Design review of an antibody Fv against a PTS EIIB type-1 domain

The starting design is an antibody Fv with no settled position on its target, a PTS EIIB type-1 domain-containing protein from the Terrabacteria group. Every structure and binding outcome here is a computed prediction, and nothing has been measured.

Target sequence: MRDRALKFIEALGGIDNIEEIEGCITRLRGTVVDAGKVDLKKLKGLGIVGQPILMGKGIQIVVGTYAELIGTAINEIMRGK

Starting heavy and light chains: VH: EVQLVESGGGLVKPGGSLKLSCTASGFTFSSYGMSWVRQTPEKRLEWVAFISKDGKIKYYPDTVKGRFTISRDNAENTLYLQMSSLKSEDTAIYYCARGSNGQLAYWGLGTTLTVSS VL: DIQMTQSPSSLSASLGGRVTITCKASQDIFKDLAWYQHKPGKGPRLLIHYASTLQPGIPSRFSGSGSGRDYSFSISNLEPEDVATYYCLQGMDDLSFGAGTKLELK

Predicted complex (target, then binder):
């Protein structure tokens, strides 16, 4: 899941653009600093269902069964920074 | 060992209500999300509810949304499914399962709901 | 809504034989596919997750493969205890199961 997590971080605008992120059930949910840095085309290429929801600074992405593992991996990478 | 025991099934008339329970043991119940899945008389398996480990997030398919409510009591290691406005299509064996999605590795033995006039 | 088309609906095979069951998704599910065994009076048993990964304690005569929309599940060296109904499950969005495959021995 670390490799998937790195790709999500890049698509979300890099580590510094992520305020919060958490995996729950099938979804990654969180907030970003600058919504303009989110690369929606790149997100859609990462194995998601439908369109990412981006409302203001809030984001929700359907990623399937492993959402919690991906969210944990993202947070582990962010902590190591 | 992980054990999940469902109870509360029975015979109910259309429009009625029933509450199912699932008692968990052999693991830290408050650390896991929980699901209800049912098997219809036609032998189809259908997901019907999910609840997060702290109880704050709940999901339902459109077929039961507004009629079913999942809940949990982490102090009592018990998962619940409150069902209302029951239809004949809700007749099924109801299983509780630990987790979500493709990681439903532990299931109970099921409890049967029959909705019949 | 992701629909799973499972085939065949039933099959009959000899002890020691091999069977293959398929599931096709209505869209790409990126290997987010599990296989379950279900016997009357018991809860479903998870055999395989992520298309091909065996659960701990599951015999290697069970196998899975596939990607994209197309997935396969096989049992080799069939034993009497393999009589059951088998289901695929996609986990990408609101869970949906295949319709099931009832396996019988000749």
């Amino acid at each position: 899941m670390r490799d998937r997590a790195l790709k999500f971080i890049e698509a979300l605008g890099g580590i510094d653009n992520i305020e919060e992120i958490e995996g729950c059930i099938t979804r990654l949910r969180g907030t970003v600093v600058d919504a303009g840095k989110v690369d929606l085309k790149k997100l859609k290429g990462l194995g998601i269902v439908g369109q990412p929801i981006l409302m203001g600074k809030g984001i929700q992405i359907v990623v399937g069964t492993y959402a919690e593992l991906i969210g944990t991996a993202i947070n582990e990478i962010m902590r190591g920074k | 060992e992980v054990q999940l025991v469902e109870s509360g099934g029975g015979l109910v008339k259309p429009g009625g209500s029933l509450k199912l329970s699932c008692t968990a043991s052999g693991f830290t119940f408050s650390s896991y999300g929980m699901s209800w899945v049912r098997q219809t008389p036609e032998k189809r398996l259908e997901w019907v509810a999910f609840i997060s480990k702290d109880g704050k997030i709940k999901y339902y398919p459109d077929t039961v949304k507004g009629r079913f409510t999942i809940s949990r009591d982490n102090a009592e290691n018990t998962l619940y499914l409150q069902m209302s406005s029951l239809k004949s299509e809700d007749t099924a064996i109801y299983y509780c399962a630990r987790g979500s999605n493709g990681q439903l590795a532990y299931w109970g033995l099921g409890t049967t709901l029959t909705v019949s006039s | 809504d992701i629909q799973m088309t499972q085939s065949p609906s039933s099959l009959s095979a000899s002890l020691g034989g091999r069977v293959t069951i398929t599931c096709k998704a209505s869209q790409d599910i990126f290997k987010d596919l599990a296989w379950y065994q279900h016997k009357p009076g018991k809860g479903p048993r998870l055999l395989i997750h992520y298309a091909s990964t065996l659960q701990p304690g599951i015999p290697s005569r069970f196998s899975g493969s596939g990607s994209g929309r197309d997935y396969s599940f096989s049992i080799s060296n069939l034993e009497p205890e393999d009589v059951a109904t088998y289901y695929c499950l996609q986990g990408m969005d609101d869970l949906s199961f295949g319709a099931g495959t009832k396996l019988e021995l000749k």

Residues are numbered sequentially along each chain, without an antibody numbering scheme. Each step mutates the working design, meaning the best so far, and is compared with it.

Step 1. Light D32→G + light H49→F is predicted to make the Fv a poorer binder. The pair removes a carboxylate from CDR-L1 and replaces a polar framework ring with a hydrophobic one. Neither version docks reliably, so contacts cannot explain the decline. The starting design stays.

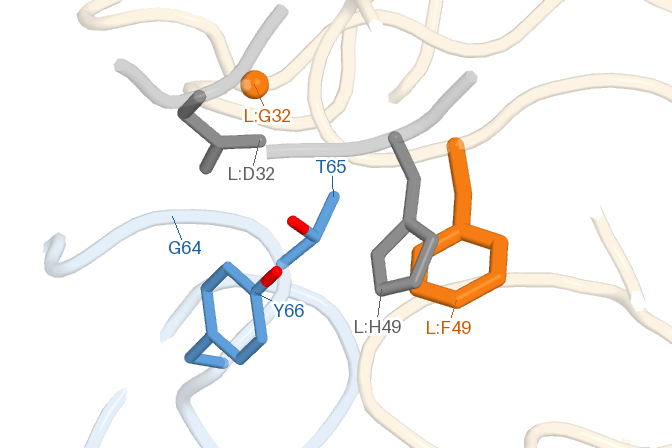
Light D32→G + light H49→F near target G64, T65 and Y66, with old side chains in gray, new ones in orange and target residues in blue. In every panel, a dashed line is a polar contact in that particular model; the discussion ignores those that don't recur across predictions.

Step 2. With heavy N101→D + light M92→L + light D93→Y, predicted binding is diminished. CDR-H3 gains a negative charge, while CDR-L3 trades one for an aromatic ring and acquires a branched leucine. The pose remains undefined and offers no way to separate these effects. All three are dropped.

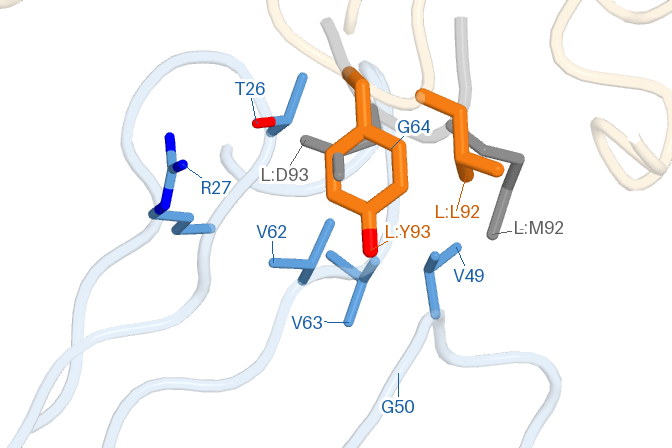
Light M92→L + light D93→Y near target T26, R27, V49, V62 and G64.

Step 3. Modelled binding under heavy G99→P is improved. The Fv now takes a definite position, although the proline itself makes no consistent contact with the target. Proline restricts the backbone far more than glycine does, so it may help by holding CDR-H3 in a suitable shape. The mutation enters the working design.

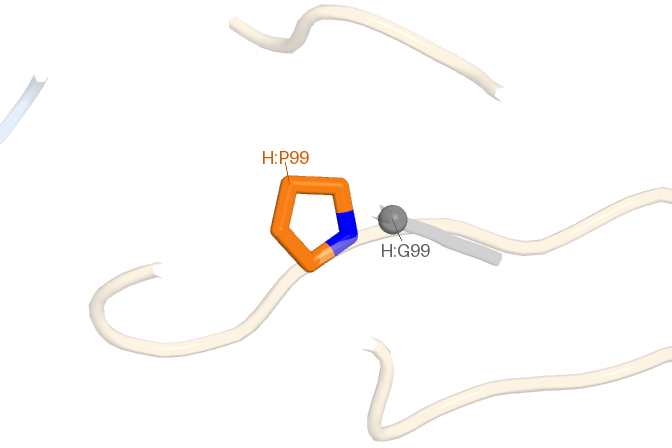
Heavy G99→P, with no target residue close enough to be drawn.

Step 4. Per the model, binding after heavy D54→S + light F30→R moves sharply downward. Heavy D54 in CDR-H2 has no regular partner, whereas light F30 in CDR-L1 rests against target G47. The variant has no reliable pose. Exchanging that ring for a flexible, charged side chain may remove support this interface needs, but the pair leaves the cause open. It is set aside.

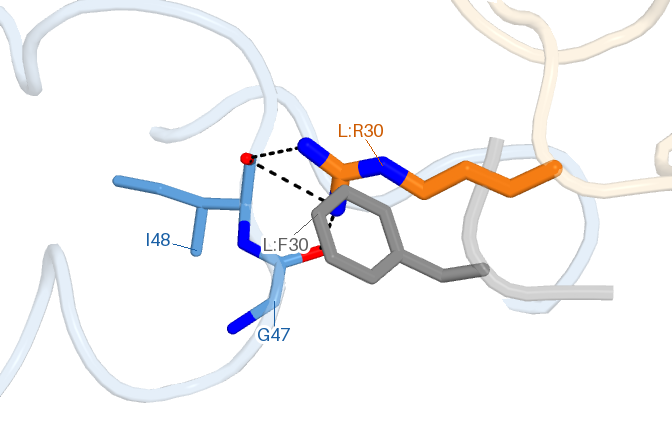
Light F30→R beside target G47 and I48.

Step 5. From what the model says, light D32→S likely diminishes binding greatly. The aspartate hydrogen-bonds to both the backbone and side chain of target T65 and lies against T65 and Y66. With serine, the docking becomes uncertain. This isolated change suggests that a short, neutral hydroxyl cannot replace the carboxylate's hold on the loop, and D32 stays.

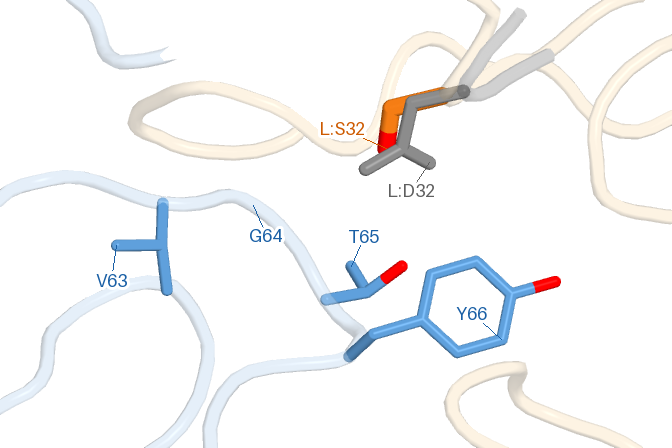
Light D32→S beside target V63, G64, T65 and Y66.

Step 6. One would expect the light G91→F + light D94→Q variant to bind much more weakly. In CDR-L3, G91 uses its backbone to hydrogen-bond with target T65, while D94 has no lasting contact. The variant loses its defined pose. A bulky ring could disturb so close a backbone approach, though the D94 mutation may contribute too. Neither is kept.

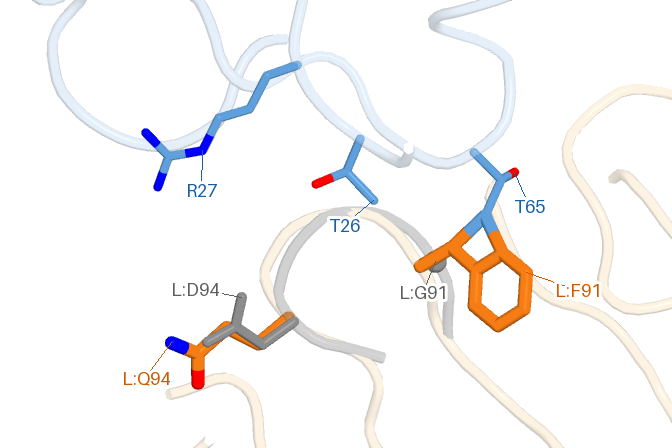
Light G91→F + light D94→Q near target T26, R27 and T65.

Step 7. Light F30→R alone is predicted to make the Fv a far poorer binder. The phenyl contact with target G47 goes, and no dependable pose remains. In this working design, the arginine is therefore enough to produce a loss like that of step 4, without any change at heavy D54. It is not adopted.

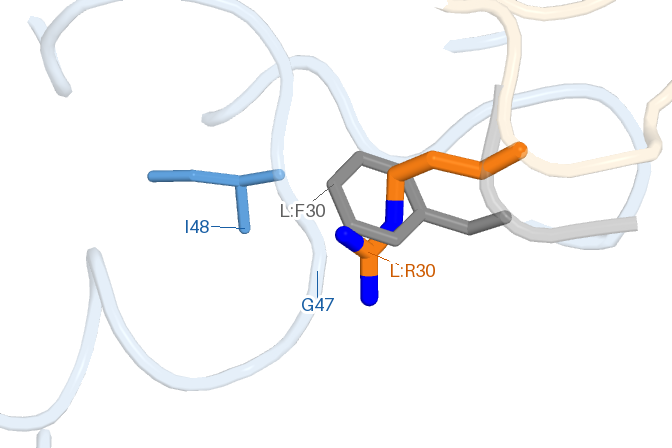
Light F30→R next to target G47 and I48.

Step 8. With heavy G33→S + heavy I57→Y + heavy Q103→P, predicted binding is roughly preserved. S33 in CDR-H1 adds a hydrogen bond to target E68. Y57 in CDR-H2 keeps the isoleucine's contacts with target C24 and R29 and reaches E22, while P103 in CDR-H3 extends the contact at target T65 to Y66. Light H49 also meets Y66. However, heavy D54 now lies near target E22, and repulsion between these acids may offset the gains. The working design is unchanged.

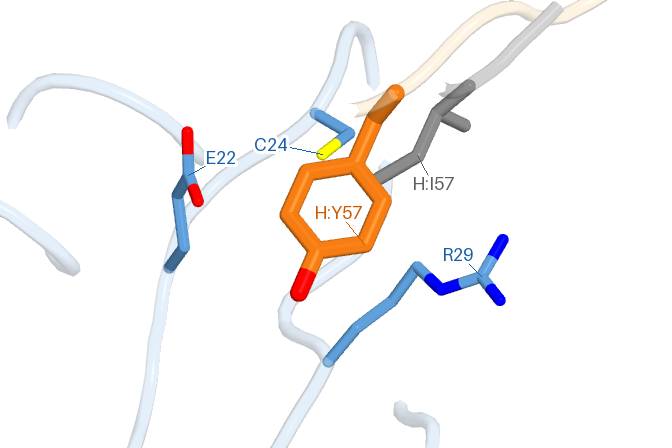
Heavy I57→Y beside target E22, C24 and R29.

Step 9. Modelled binding under heavy I57→E + heavy G102→S + light D93→E is impaired. Beforehand, heavy I57 leans on target C24 and R29, heavy G102 grazes T65, and light D93 forms a salt bridge with R27 while touching V49 and V62. Afterward the placement is unreliable. Charging a hydrophobic contact or lengthening the bridging acid could each be responsible, and the serine cannot be excluded. The set is dropped.

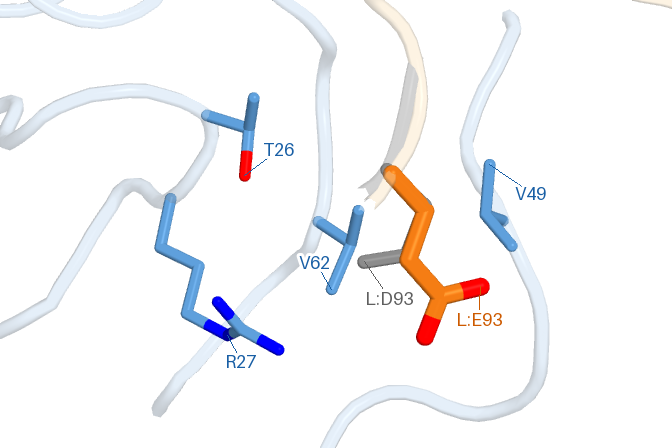
Light D93→E near target T26, R27, V49 and V62.

Step 10. Per the model, binding after heavy G33→S moves neither up nor down appreciably. The new hydroxyl hydrogen-bonds to target E68, where glycine had no regular contact, but heavy Q103 loses touch with target T65. The added bond may simply be traded against that loss or the cost of shedding water. G33 stays.

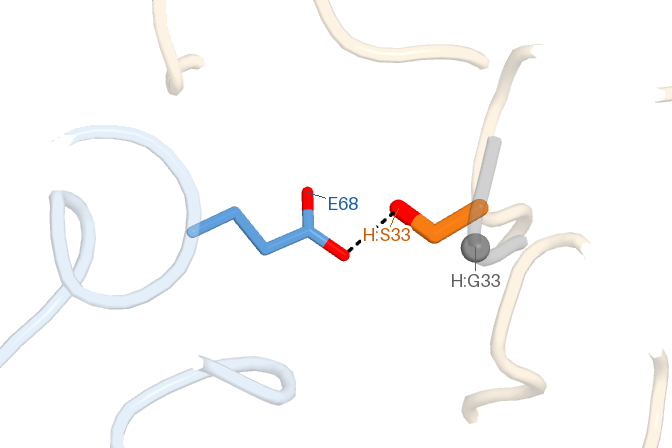
Heavy G33→S beside target E68.

Step 11. Heavy S35→R + heavy I57→V + light F30→L likely diminishes binding greatly, according to the model. Heavy S35 in CDR-H1 has no consistent target contact, and arginine adds considerable bulk and charge there. The other mutations shrink the side chains resting on target C24 and R29 (heavy I57) and G47 (light F30). No clear pose survives, so crowding and lost packing are both plausible. None is kept.

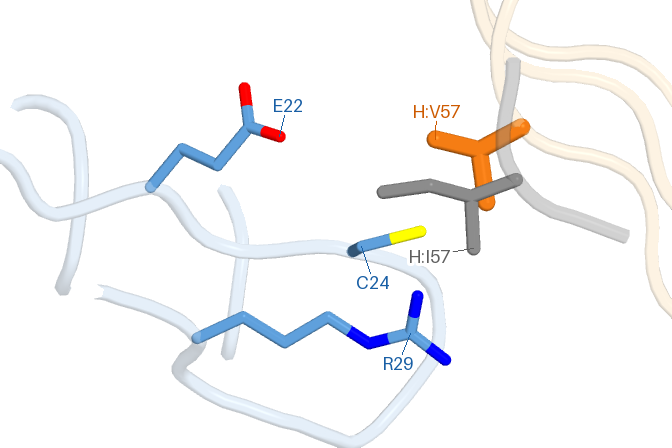
Heavy I57→V near target E22, C24 and R29.

Step 12. One would expect the heavy I57→E + heavy Q103→L variant to bind more weakly. The original residues touch target C24 and R29, and T65, respectively, and the variant cannot be placed with confidence. Glutamate at heavy 57 has now appeared in two unfavorable combinations. Although it could pair with target R29, nearby E22 may repel it. The pair is discarded.

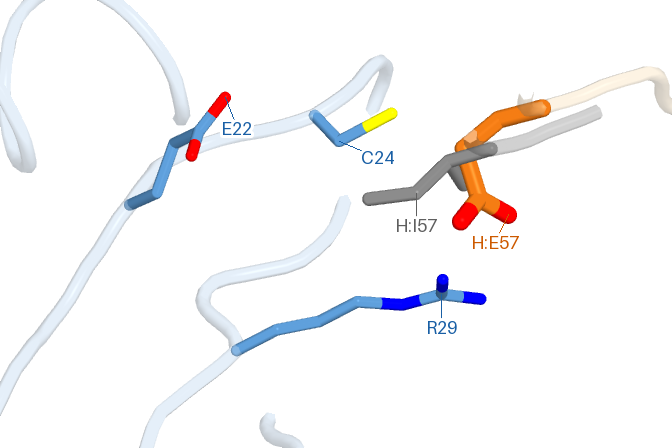
Heavy I57→E near target E22, C24 and R29.

Step 13. Heavy F50→V + heavy I57→Y + heavy Q103→P is predicted to make the Fv a far better binder. In CDR-H2, V50 retains the contact with target I25 and Y57 those with C24 and R29, while P103 touches Y66 as well as T65. Such modest contact changes do not account for the size of the gain. The tyrosine and proline gave no net benefit alongside S33 in step 8, which suggests that the smaller valine lets them seat better, though it is not tested alone. All three are carried forward.

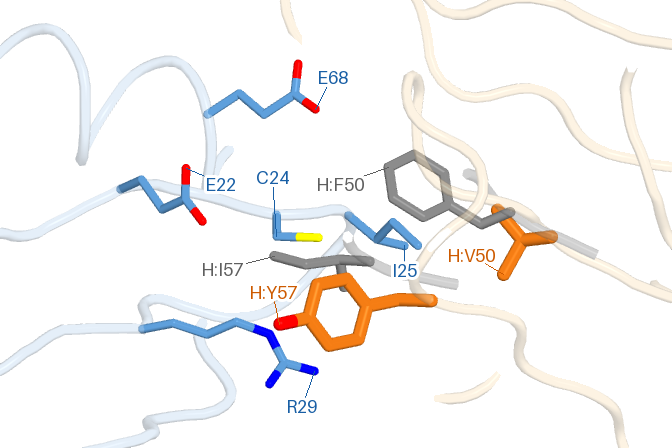
Heavy I57→Y + heavy F50→V near target E22, C24, I25, R29 and E68.

Step 14. With heavy P103→G + light M92→G + light D93→N, predicted binding is greatly diminished. The glycines remove the proline ring lying on target T65 and Y66 and the methionine spanning target I48, V49 and V63. Asparagine neutralizes light D93, which touches target V49 and V62. The pose becomes indeterminate, plausibly because both CDR3 loops lose packing and gain flexibility. The working design stands.

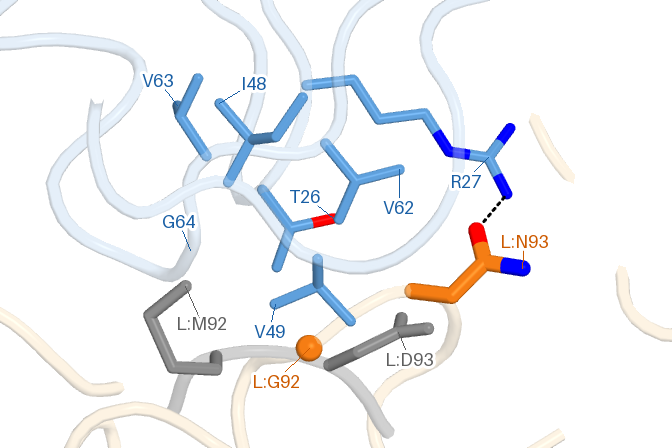
Light M92→G + light D93→N near target R27, I48, V49, V62 and V63.

Step 15. Modelled binding under heavy Y59→D is about preserved. This CDR-H2 tyrosine lies against target I25 and R27 and hydrogen-bonds to R29, whereas the aspartate finds no lasting partner despite the nearby arginines. Heavy Y57 gains contact with I25 and loses R29, which may partly compensate. Y59 is retained, but it appears replaceable here.

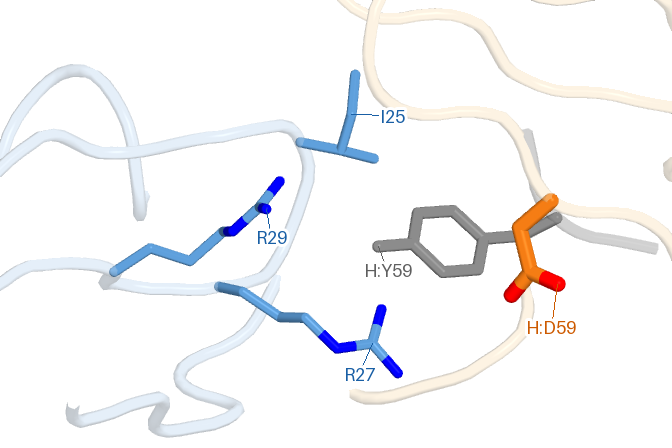
Heavy Y59→D near target I25, R27 and R29.

Step 16. Per the model, binding after heavy Y57→F + light G91→R moves downward. Phenylalanine keeps the contacts with target C24 and R29. Arginine touches target T26 and T65 and keeps the backbone-to-backbone bond with T65, but the bond to that residue's side chain disappears. Light M92 gains a backbone bond to target G64. A large residue at light 91 may shift the fit unfavorably, though the missing tyrosine hydroxyl could also matter. Both are left out.

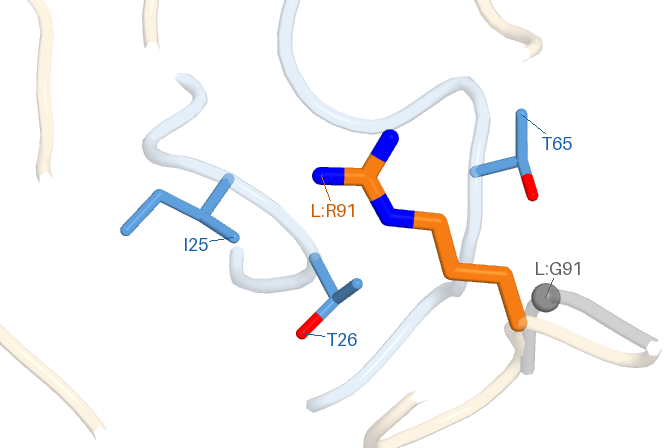
Light G91→R beside target I25, T26 and T65.

Step 17. From what the model says, heavy Y57→I + heavy P103→Q + light D32→N likely diminishes binding greatly. Heavy I57 keeps target R29 but loses C24, and heavy Q103 only brushes T65. Light N32 retains the hydrogen bonds to T65 without the aspartate's packing against T65 and Y66. Heavy G102 gains a backbone bond to T65 as light G91 loses one. Thinner packing is a plausible cause, with no single mutation isolated. The set is not adopted.

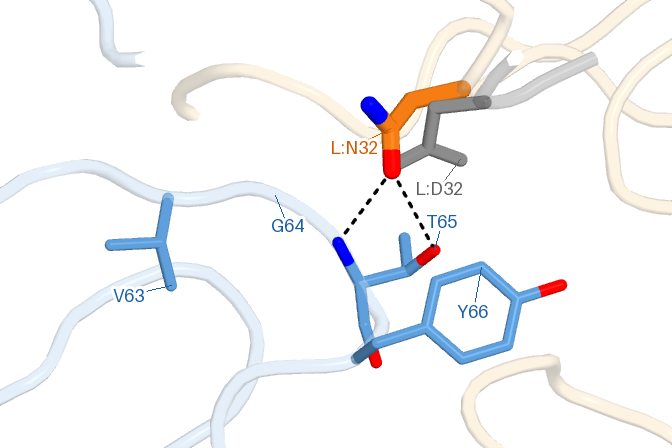
Light D32→N beside target V63, G64, T65 and Y66.

Step 18. One would expect the heavy D54→S + light F30→R variant to bind much more tightly. Where heavy D54 had no regular contact, S54 hydrogen-bonds to target E22 through both backbone and side chain. Light R30 replaces the ring contact at target G47 with hydrogen bonds to the backbone of G47 and I48. Heavy S52 also bonds to E22, heavy G33 bonds to E68, and heavy V50 reaches C24. Some packing is lost, namely heavy Y57 with C24, heavy Y59 with I25 and light M92 with I48. Removing an acid near E22 plausibly lets CDR-H2 settle closer. The same pair fared very badly in step 4, so its predicted benefit depends on the mutations of step 13. Both are carried forward.

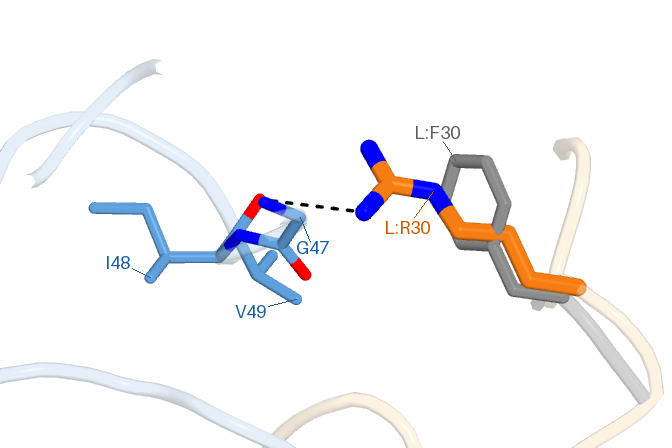
Light F30→R near target G47, I48 and V49, with the earlier binder laid onto the new pose.

The best design overall carries heavy F50→V + heavy D54→S + heavy I57→Y + heavy G99→P + heavy Q103→P + light F30→R. It has a confidently modelled interface and is predicted to bind far better than the start.

Final heavy and light chains: VH: EVQLVESGGGLVKPGGSLKLSCTASGFTFSSYGMSWVRQTPEKRLEWVAVISKSGKYKYYPDTVKGRFTISRDNAENTLYLQMSSLKSEDTAIYYCARPSNGPLAYWGLGTTLTVSS VL: DIQMTQSPSSLSASLGGRVTITCKASQDIRKDLAWYQHKPGKGPRLLIHYASTLQPGIPSRFSGSGSGRDYSFSISNLEPEDVATYYCLQGMDDLSFGAGTKLELK

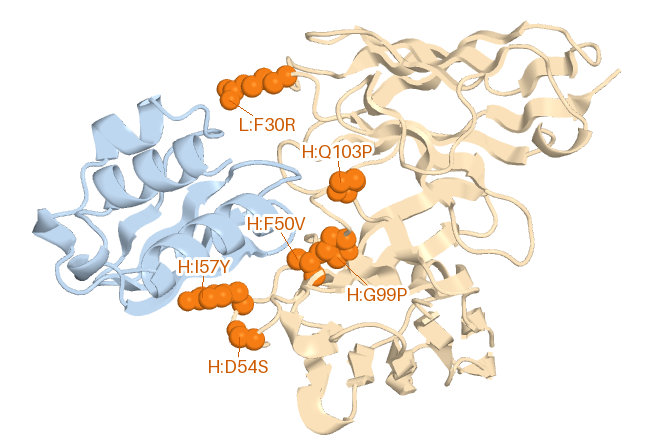
The whole final complex, with the target in pale blue, the binder in pale orange and side chains that differ from the start as orange spheres.

The predictions favor a close hold on the target loop at T65 and Y66. Light D32 and the backbone of light G91 hydrogen-bond to T65, while heavy P103, light H49 and light Y50 surround Y66. Aspartate is the best-supported choice at light 32 and glycine at light 91. Proline at heavy 99 appears to help from outside the interface.

Along the target's strands, the predictions favor hydrogen-bond donors facing E20 and E22. Heavy S52, S54 and the K53 backbone serve E22, while heavy K56 and Y57 serve E20. Compact heavy V50 covers target C24 and I25, and light L95 adds to the I25 contact. Light D94 supplies an acid for target R27, and light M92 and D93 touch V49 and V62. Light R30 suits the backbone of target G47 and I48, but is favored only with the remodelled heavy chain.

The predictions argue against serine at light 32 and, less directly, against acids facing target E22, bulk at light 91, and stripping the side chains from heavy 103 and light 92. They give little reason to add a hydrogen bond for its own sake, or to assume that a mutation behaves the same way once the rest of the interface has changed.